# Side-chain substitutions in a minibinder against a sulfur carrier protein

The target is the molybdopterin synthase sulfur carrier subunit of Synechococcus elongatus: MTTTITLICFGGLAALSPEGQPMPLELDLPATAADLKVAIARACDLMPDSALAQLLQKSAIGSETRIYIDSDLIPASLSHLALLPPVSGG

The starting design is a 70-residue minibinder: PSLEEEAEKVIEYAKELIRLAEKRGLYDSAQVFKDLINIIRKDVPSLRFHIGILRNFREQLIEQIRKQDQ

The predicted pose of the binder on its target:
């Protein structure tokens, strides 16, 4: 099911939204966090080997209630998601 | 307490988390908390979502610090 998601990108991930935040995207939910990051990369026209694409692949998706890692299923009921860089980076 | 008072308390807490993360060399984590402060100042009505992000990302920061200390 395609859902319009309000995506808030944190840290270096803010480069995904050069026009500013939040970034509305149409994404298929439910999906795993890994599949959602692929969809985000495609929606943003990222080059697969770029530094930003590499950062996105290492990133987690957050909601009000939890953080989702690659294998976690993100439910269709959510409308706001955060894109969070790896906690160890910097 | 008003929503603005809650936001100020959250901002002060986020500032402590920034200091902690920077002291441990975790600069990407510090930037998340800096971004949260800026968003909360601009859009207090979205406070519940951003408090949720702050709480959950803080747990990951504390776990990373614990790993550094092993």

The site combines strands bearing the target's hydrophobic I8, F10, I67, A82 and L84 with neighbouring loops and the tail from P85 to G90. The starting binder covers target F10 with V32, L36 and I39 of helix 2, while helix 3 lays F49, I53 and F57 across the strands.

All structures and binding outcomes here come from computation, not measurement. Each mutant is compared with its parent, the best design up to that point.

## S29L/V32N/Q64E

With S29L/V32N/Q64E, predicted affinity rises sharply, and this mutant becomes the parent. On helix 2, position 29 trades a hydrogen bond to the backbone of target V87 for nonpolar packing on that residue. N32 keeps valine's contact with target F10 but loses L84 and P85, while E64 on helix 3 lets go of the target's tail. The whole binder shifts, and its S46 gains a hydrogen bond to target H80. This mutant alone cannot show which substitution matters.

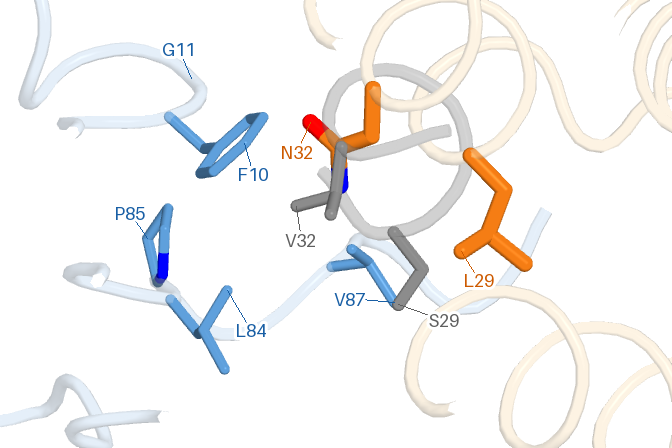
V32N and S29L near target F10, L84, P85 and V87, with old side chains gray, new ones orange and target residues blue. In every panel, a dashed line is a polar contact in that particular model; some don't hold up in repeat predictions, and the text doesn't count them.

## N32Q

The N32Q mutant is predicted to bind much more weakly. Binder N32 rests against target F10, whereas glutamine leaves the complex without a reliable model. The amide is retained, so the extra methylene may make the side chain too long for this spot.

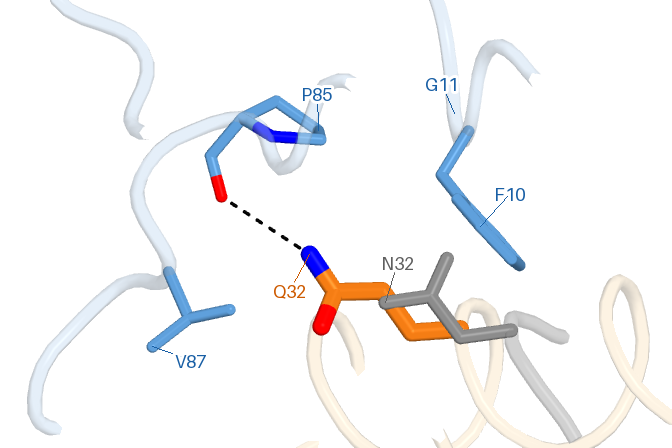
N32Q beside target F10, G11, P85 and V87.

## L36F/D43E/I53N

Predicted affinity falls steeply for L36F/D43E/I53N. In the parent, L36 and I53 both contact target F10, and the loop residue D43 only grazes target P22. The mutant cannot be placed with confidence. Crowding by phenylalanine and burial of a polar asparagine are both plausible causes.

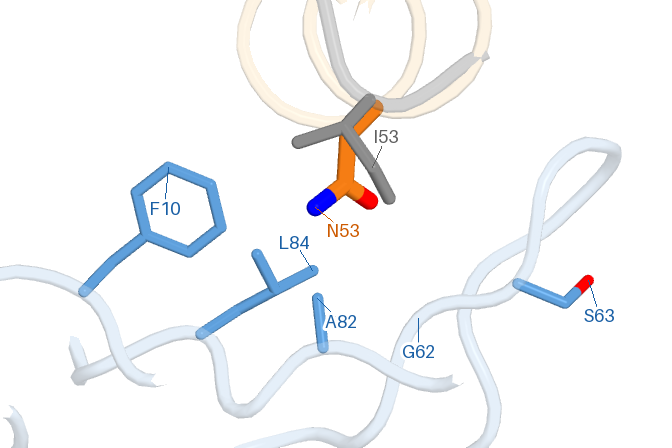
I53N among target F10, G62, A82 and L84.

## L26T/I53Q/N56Y

L26T/I53Q/N56Y has a strongly negative predicted effect, and no dependable binding geometry emerges. The parent's L26 sits in a peripheral loop, but on helix 3, I53 meets target F10, G62 and A82, and N56 meets I67. The two helix substitutions are therefore the likelier causes.

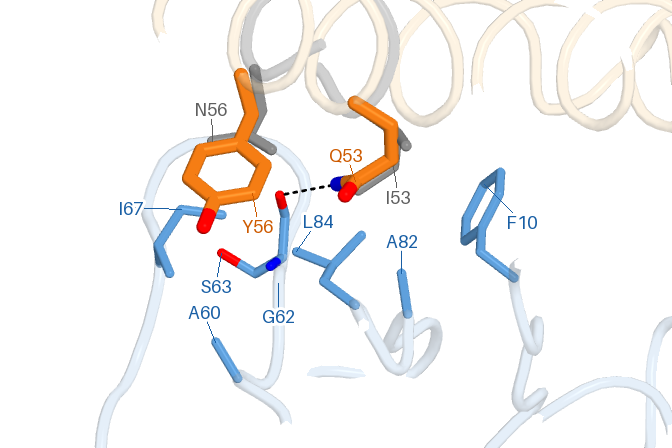
I53Q and N56Y with target F10, G62, I67, A82 and L84.

## N56I

With N56I, the design is predicted to bind more tightly, and the substitution is carried forward. Asparagine contacts target I67, while isoleucine reaches both I67 and L84. A hydrocarbon side chain probably suits these nonpolar neighbours better than an amide does, enough to offset a lost hydrogen bond from binder D28 to the backbone of target S88.

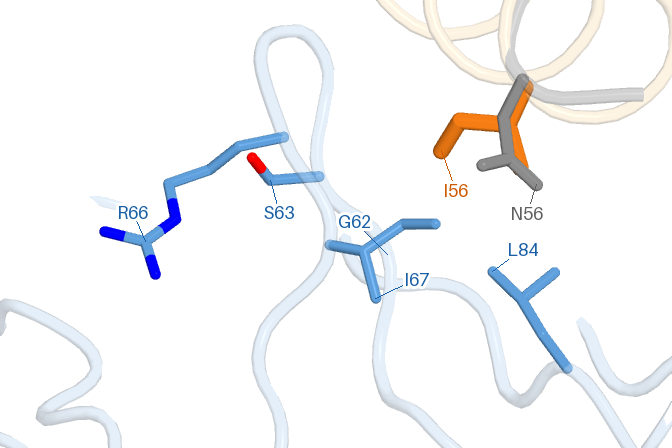
N56I near target R66, I67 and L84.

## L29S

Restoring serine through L29S makes predicted affinity fall sharply. Neither side chain holds a steady target contact in this comparison, and the loss of packing between binder I53 and target G62 explains little. Leucine favors helices more than serine does, so it may support helix 2. The reversal suggests that S29L contributes to the gain from S29L/V32N/Q64E.

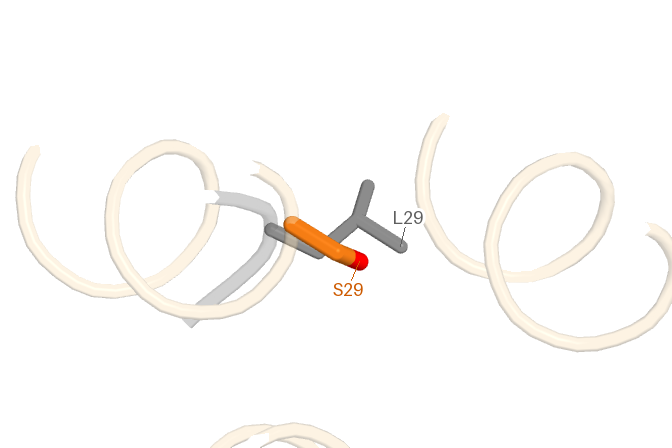
L29S, with no target residue near enough to be drawn.

## S46N/I56M/F57A

For S46N/I56M/F57A, predicted binding is far weaker, and the binder's placement becomes uncertain. All three parent residues engage the target: S46 hydrogen-bonds to H80, I56 meets I67 and L84, and F57 lies against F10 and L84. Removing the ring at 57 could leave a cavity, although that substitution is not isolated.

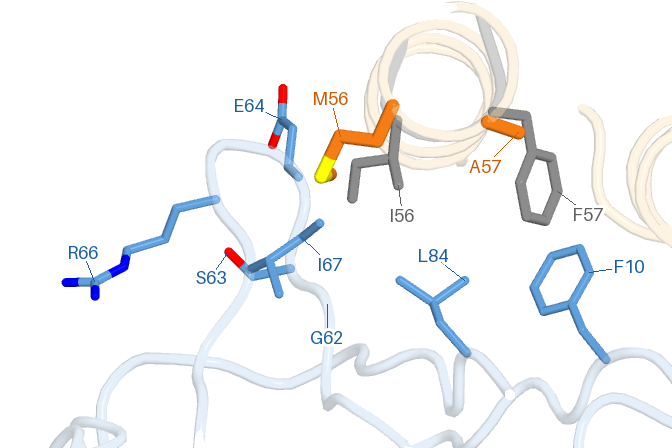
I56M and F57A facing target F10, I67 and L84.

## K42T/F57W/E64D

The predicted effect of K42T/F57W/E64D is strongly negative. Position 42 still only brushes target Q21, and W57 keeps phenylalanine's partners, target F10 and L84. The shorter D64 loses the contact that E64 makes with target V87 in this parent, and binder I53 leaves target G62. Tryptophan's bulk may disturb the seating of helix 3, outweighing new hydrogen bonds from binder D28 to target S88.

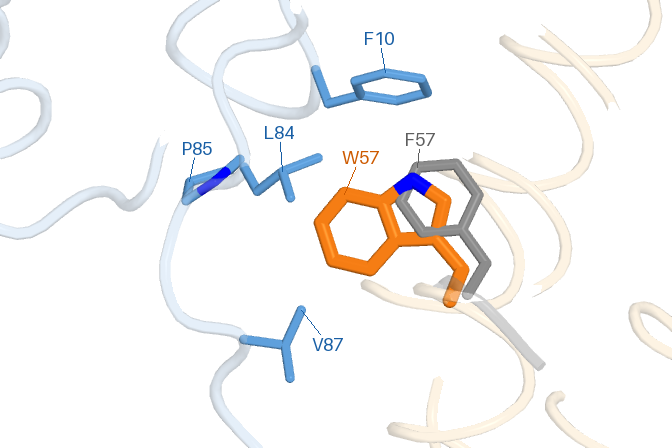
F57W beside target F10, L84, P85 and V87.

## I39Y/E64Q

I39Y/E64Q brings a large rise in predicted affinity and becomes the parent. On helix 2, I39 contacts target I8 and F10. Tyrosine keeps both, adds C9 and P22, and hydrogen-bonds to the C9 backbone. Binder D35 and K42 also gain hydrogen bonds to the backbone of target G11 and E19, respectively.

Q64 restores the starting residue and touches target V87 just as E64 does. Tyrosine, with a broad ring for packing and a hydroxyl for hydrogen bonding, thus seems the main contributor, though removing the charge at 64 may also help.

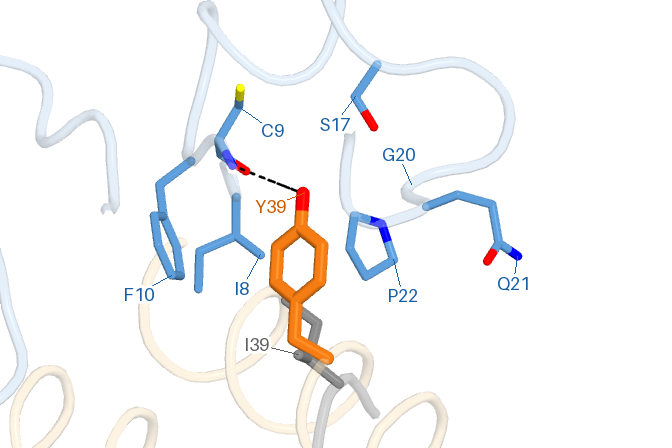
I39Y among target I8, C9, F10 and P22.

## G25S/D35W

G25S/D35W leaves predicted affinity about the same, so the parent stays. Loop position 25 remains at the fringe of the target's tail. W35 keeps target F10 and adds A14 and G20, but gives up aspartate's hydrogen bond to G11. Binder Q60 and Q64 also release target V87 as hydrogen bonds form elsewhere, so gains and losses may cancel.

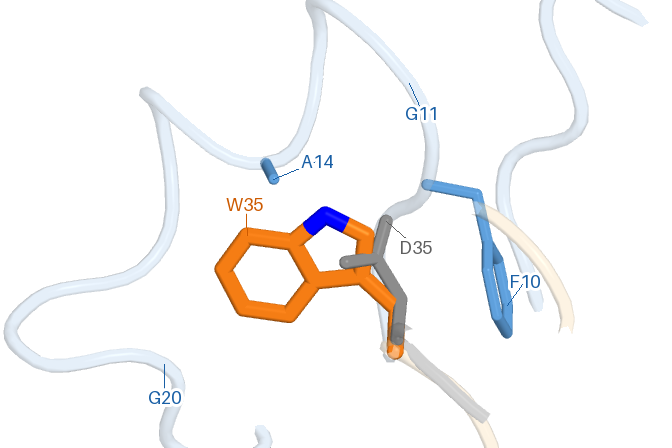
D35W with target F10, G11, A14 and G20.

## I53H

Predicted affinity falls a long way with I53H. Histidine retains target G62 and A82, adds S63 and L84, and hydrogen-bonds to the S63 backbone, but it loses F10. Nearby, binder I56 comes off target L84. This single substitution suggests that a compact aliphatic fit matters more here than an added hydrogen bond.

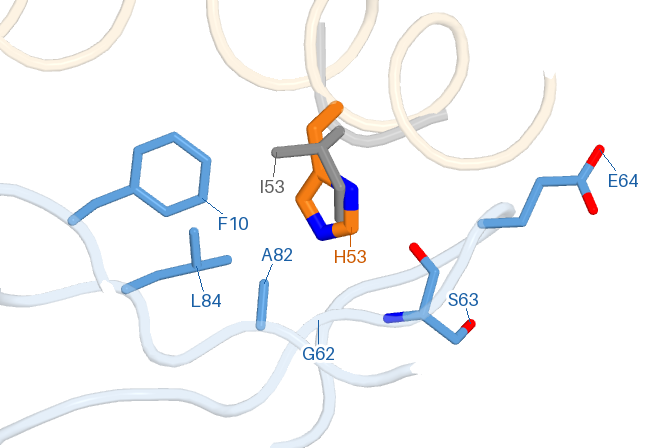
I53H among target F10, G62, S63, A82 and L84.

## Y39R

The Y39R mutant is predicted to bind far more weakly. Arginine still touches target I8 and F10 and hydrogen-bonds to the backbone of C9 and G20, but tyrosine's packing on C9 and P22 is gone. Binder N32 and D35 also lose target F10. A flexible, charged chain apparently cannot replace the ring's flat surface.

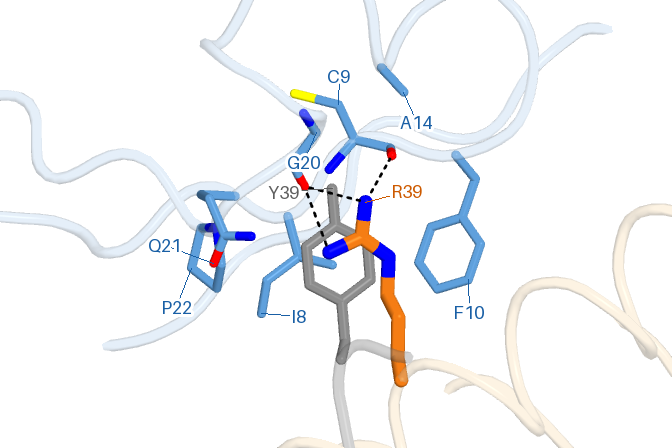
Y39R near target I8, C9, F10, G20 and P22.

## K42R/I56L/F57I

The predicted effect of K42R/I56L/F57I is roughly neutral, and the parent is kept. R42 holds the backbone of target G20 but not E19, L56 keeps target I67 while exchanging L84 for R66, and I57 still meets target F10 and L84. Preserving hydrophobic character seems sufficient at 56 and 57 in this combination, even without a ring.

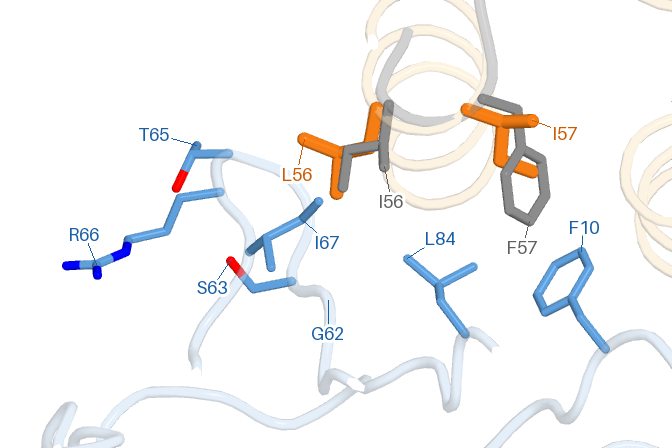
I56L and F57I facing target F10, R66, I67 and L84.

## Y27F/S46M/I53R

With Y27F/S46M/I53R, predicted affinity drops steeply. F27 loses a marginal contact with target G90, and M46 replaces the hydrogen bond to target H80 with packing. R53 hydrogen-bonds to the backbone of target S63 and R66 but abandons F10, G62 and A82. Lost nonpolar packing at 53 is a likely cause, given I53H, though the other substitutions may contribute.

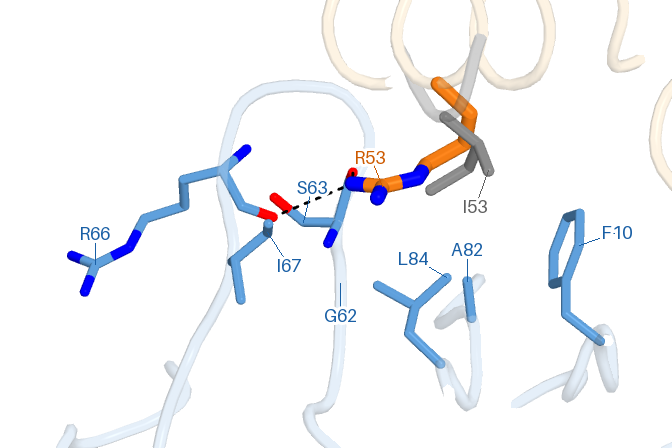
I53R with target F10, G62, S63, R66 and A82.

## L26F

L26F makes little difference to predicted affinity and is not kept. Neither residue at this loop position engages the target steadily, so the ring presumably has little to pack against.

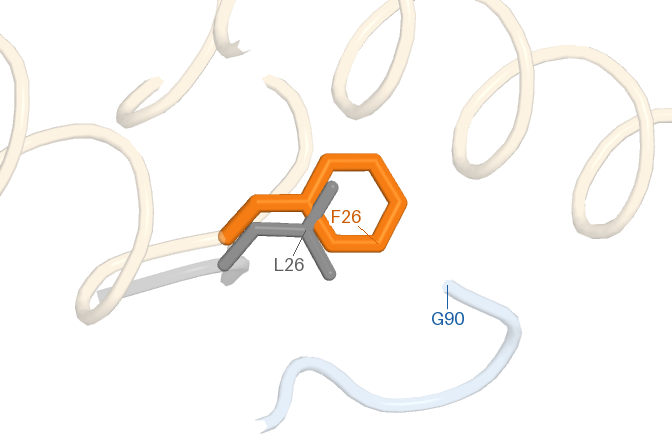
L26F near target G90.

## N32L

The N32L mutant is predicted to bind about as tightly as the parent, which stays. Leucine keeps target F10 and adds P85, while helix 3 loses contacts with target L84 and V87. An amide is apparently unnecessary at 32, and tolerance of leucine fits the idea that glutamine reaches too far.

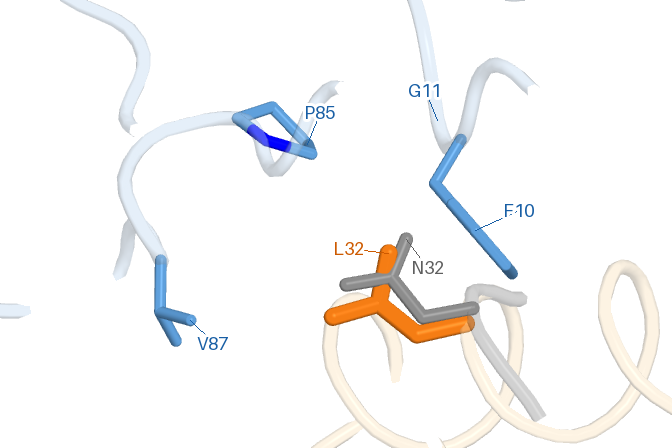
N32L beside target F10, G11, P85 and V87.

## R55Y

Predicted affinity is essentially unchanged by R55Y, and the parent is retained. Although position 55 lies on helix 3 next to I56, neither arginine nor tyrosine makes a lasting target contact, which probably explains the tolerance.

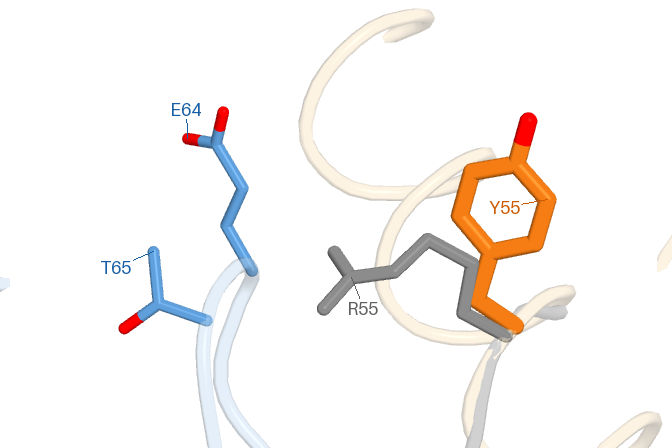
R55Y near target E64 and T65.

## K42M

K42M has no appreciable predicted effect and is not carried forward. Lysine's hydrogen bonds to the backbone of target E19 and G20 give way to methionine packing on Q21. Such bonds at the rim probably compete with water and add little net stability.

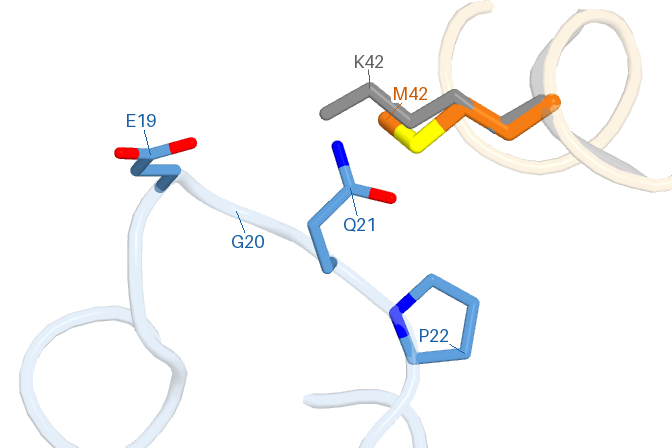
K42M alongside target E19, G20, Q21 and P22.

## Y39A/I53F

Y39A/I53F is predicted to weaken binding greatly. Alanine reduces tyrosine's broad contact to a graze of target I8. F53 keeps target A82 but leaves F10 and G62 for I8, S63 and L81. The binder shifts, and its F49 loses target I8. A gap at 39 and excess bulk at 53 could each be responsible.

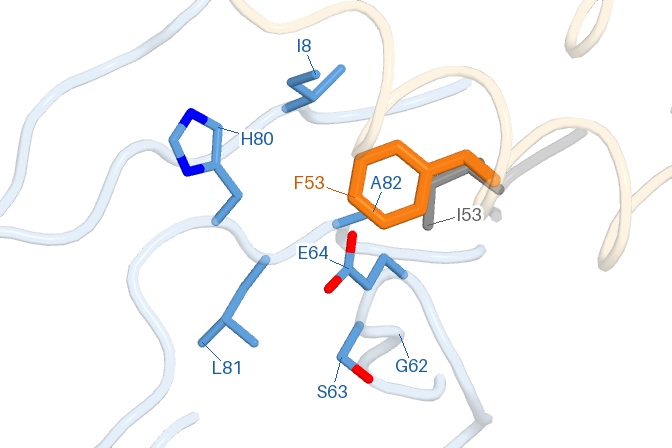
I53F among target I8, G62, S63, L81 and A82.

## The best design and what the target wants

The highest-ranked design is the I39Y/E64Q mutant, which differs from the start by S29L/V32N/I39Y/N56I: PSLEEEAEKVIEYAKELIRLAEKRGLYDLAQNFKDLINYIRKDVPSLRFHIGILRIFREQLIEQIRKQDQ

It is predicted to bind much more tightly than the starting design, with a confidently modelled interface.

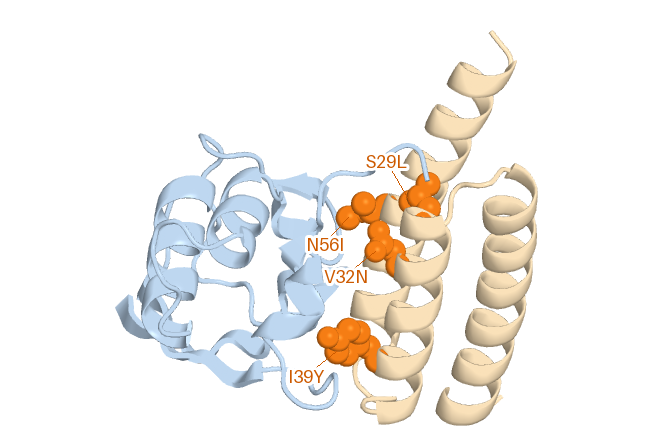
The final complex, with the target pale blue, the binder pale orange and side chains that differ from the start as orange spheres.

The predictions favor a closely fitted hydrophobic centre over target F10 and its neighbouring strands. At binder position 53 they favor isoleucine: every mutant replacing it fares much worse, although only histidine is tested alone. At 39 they favor tyrosine, which spans target I8, C9, F10 and P22 and bonds to the backbone. Position 56 suits a branched aliphatic residue against target I67, and 57 suits phenylalanine or, in the combination tested, isoleucine. Leucine is strongly preferred to serine at 29 and touches target V87 in the final model. Binder L36 and F49 complete the nonpolar face, but neither is varied alone.

Around this centre, binder D28, D35 and S46 hydrogen-bond to target S88, G11 and H80, respectively, and binder R48 forms a salt bridge with target E64. Binder positions 26, 42 and 55 tolerate the single substitutions tried, and 32 accepts asparagine or leucine. The predictions argue against glutamine at 32, arginine at 39 and polar or bulky residues at 53, and less directly against alanine at 39 and alanine or tryptophan at 57. Above all, they disfavor trading central packing for extra hydrogen bonds.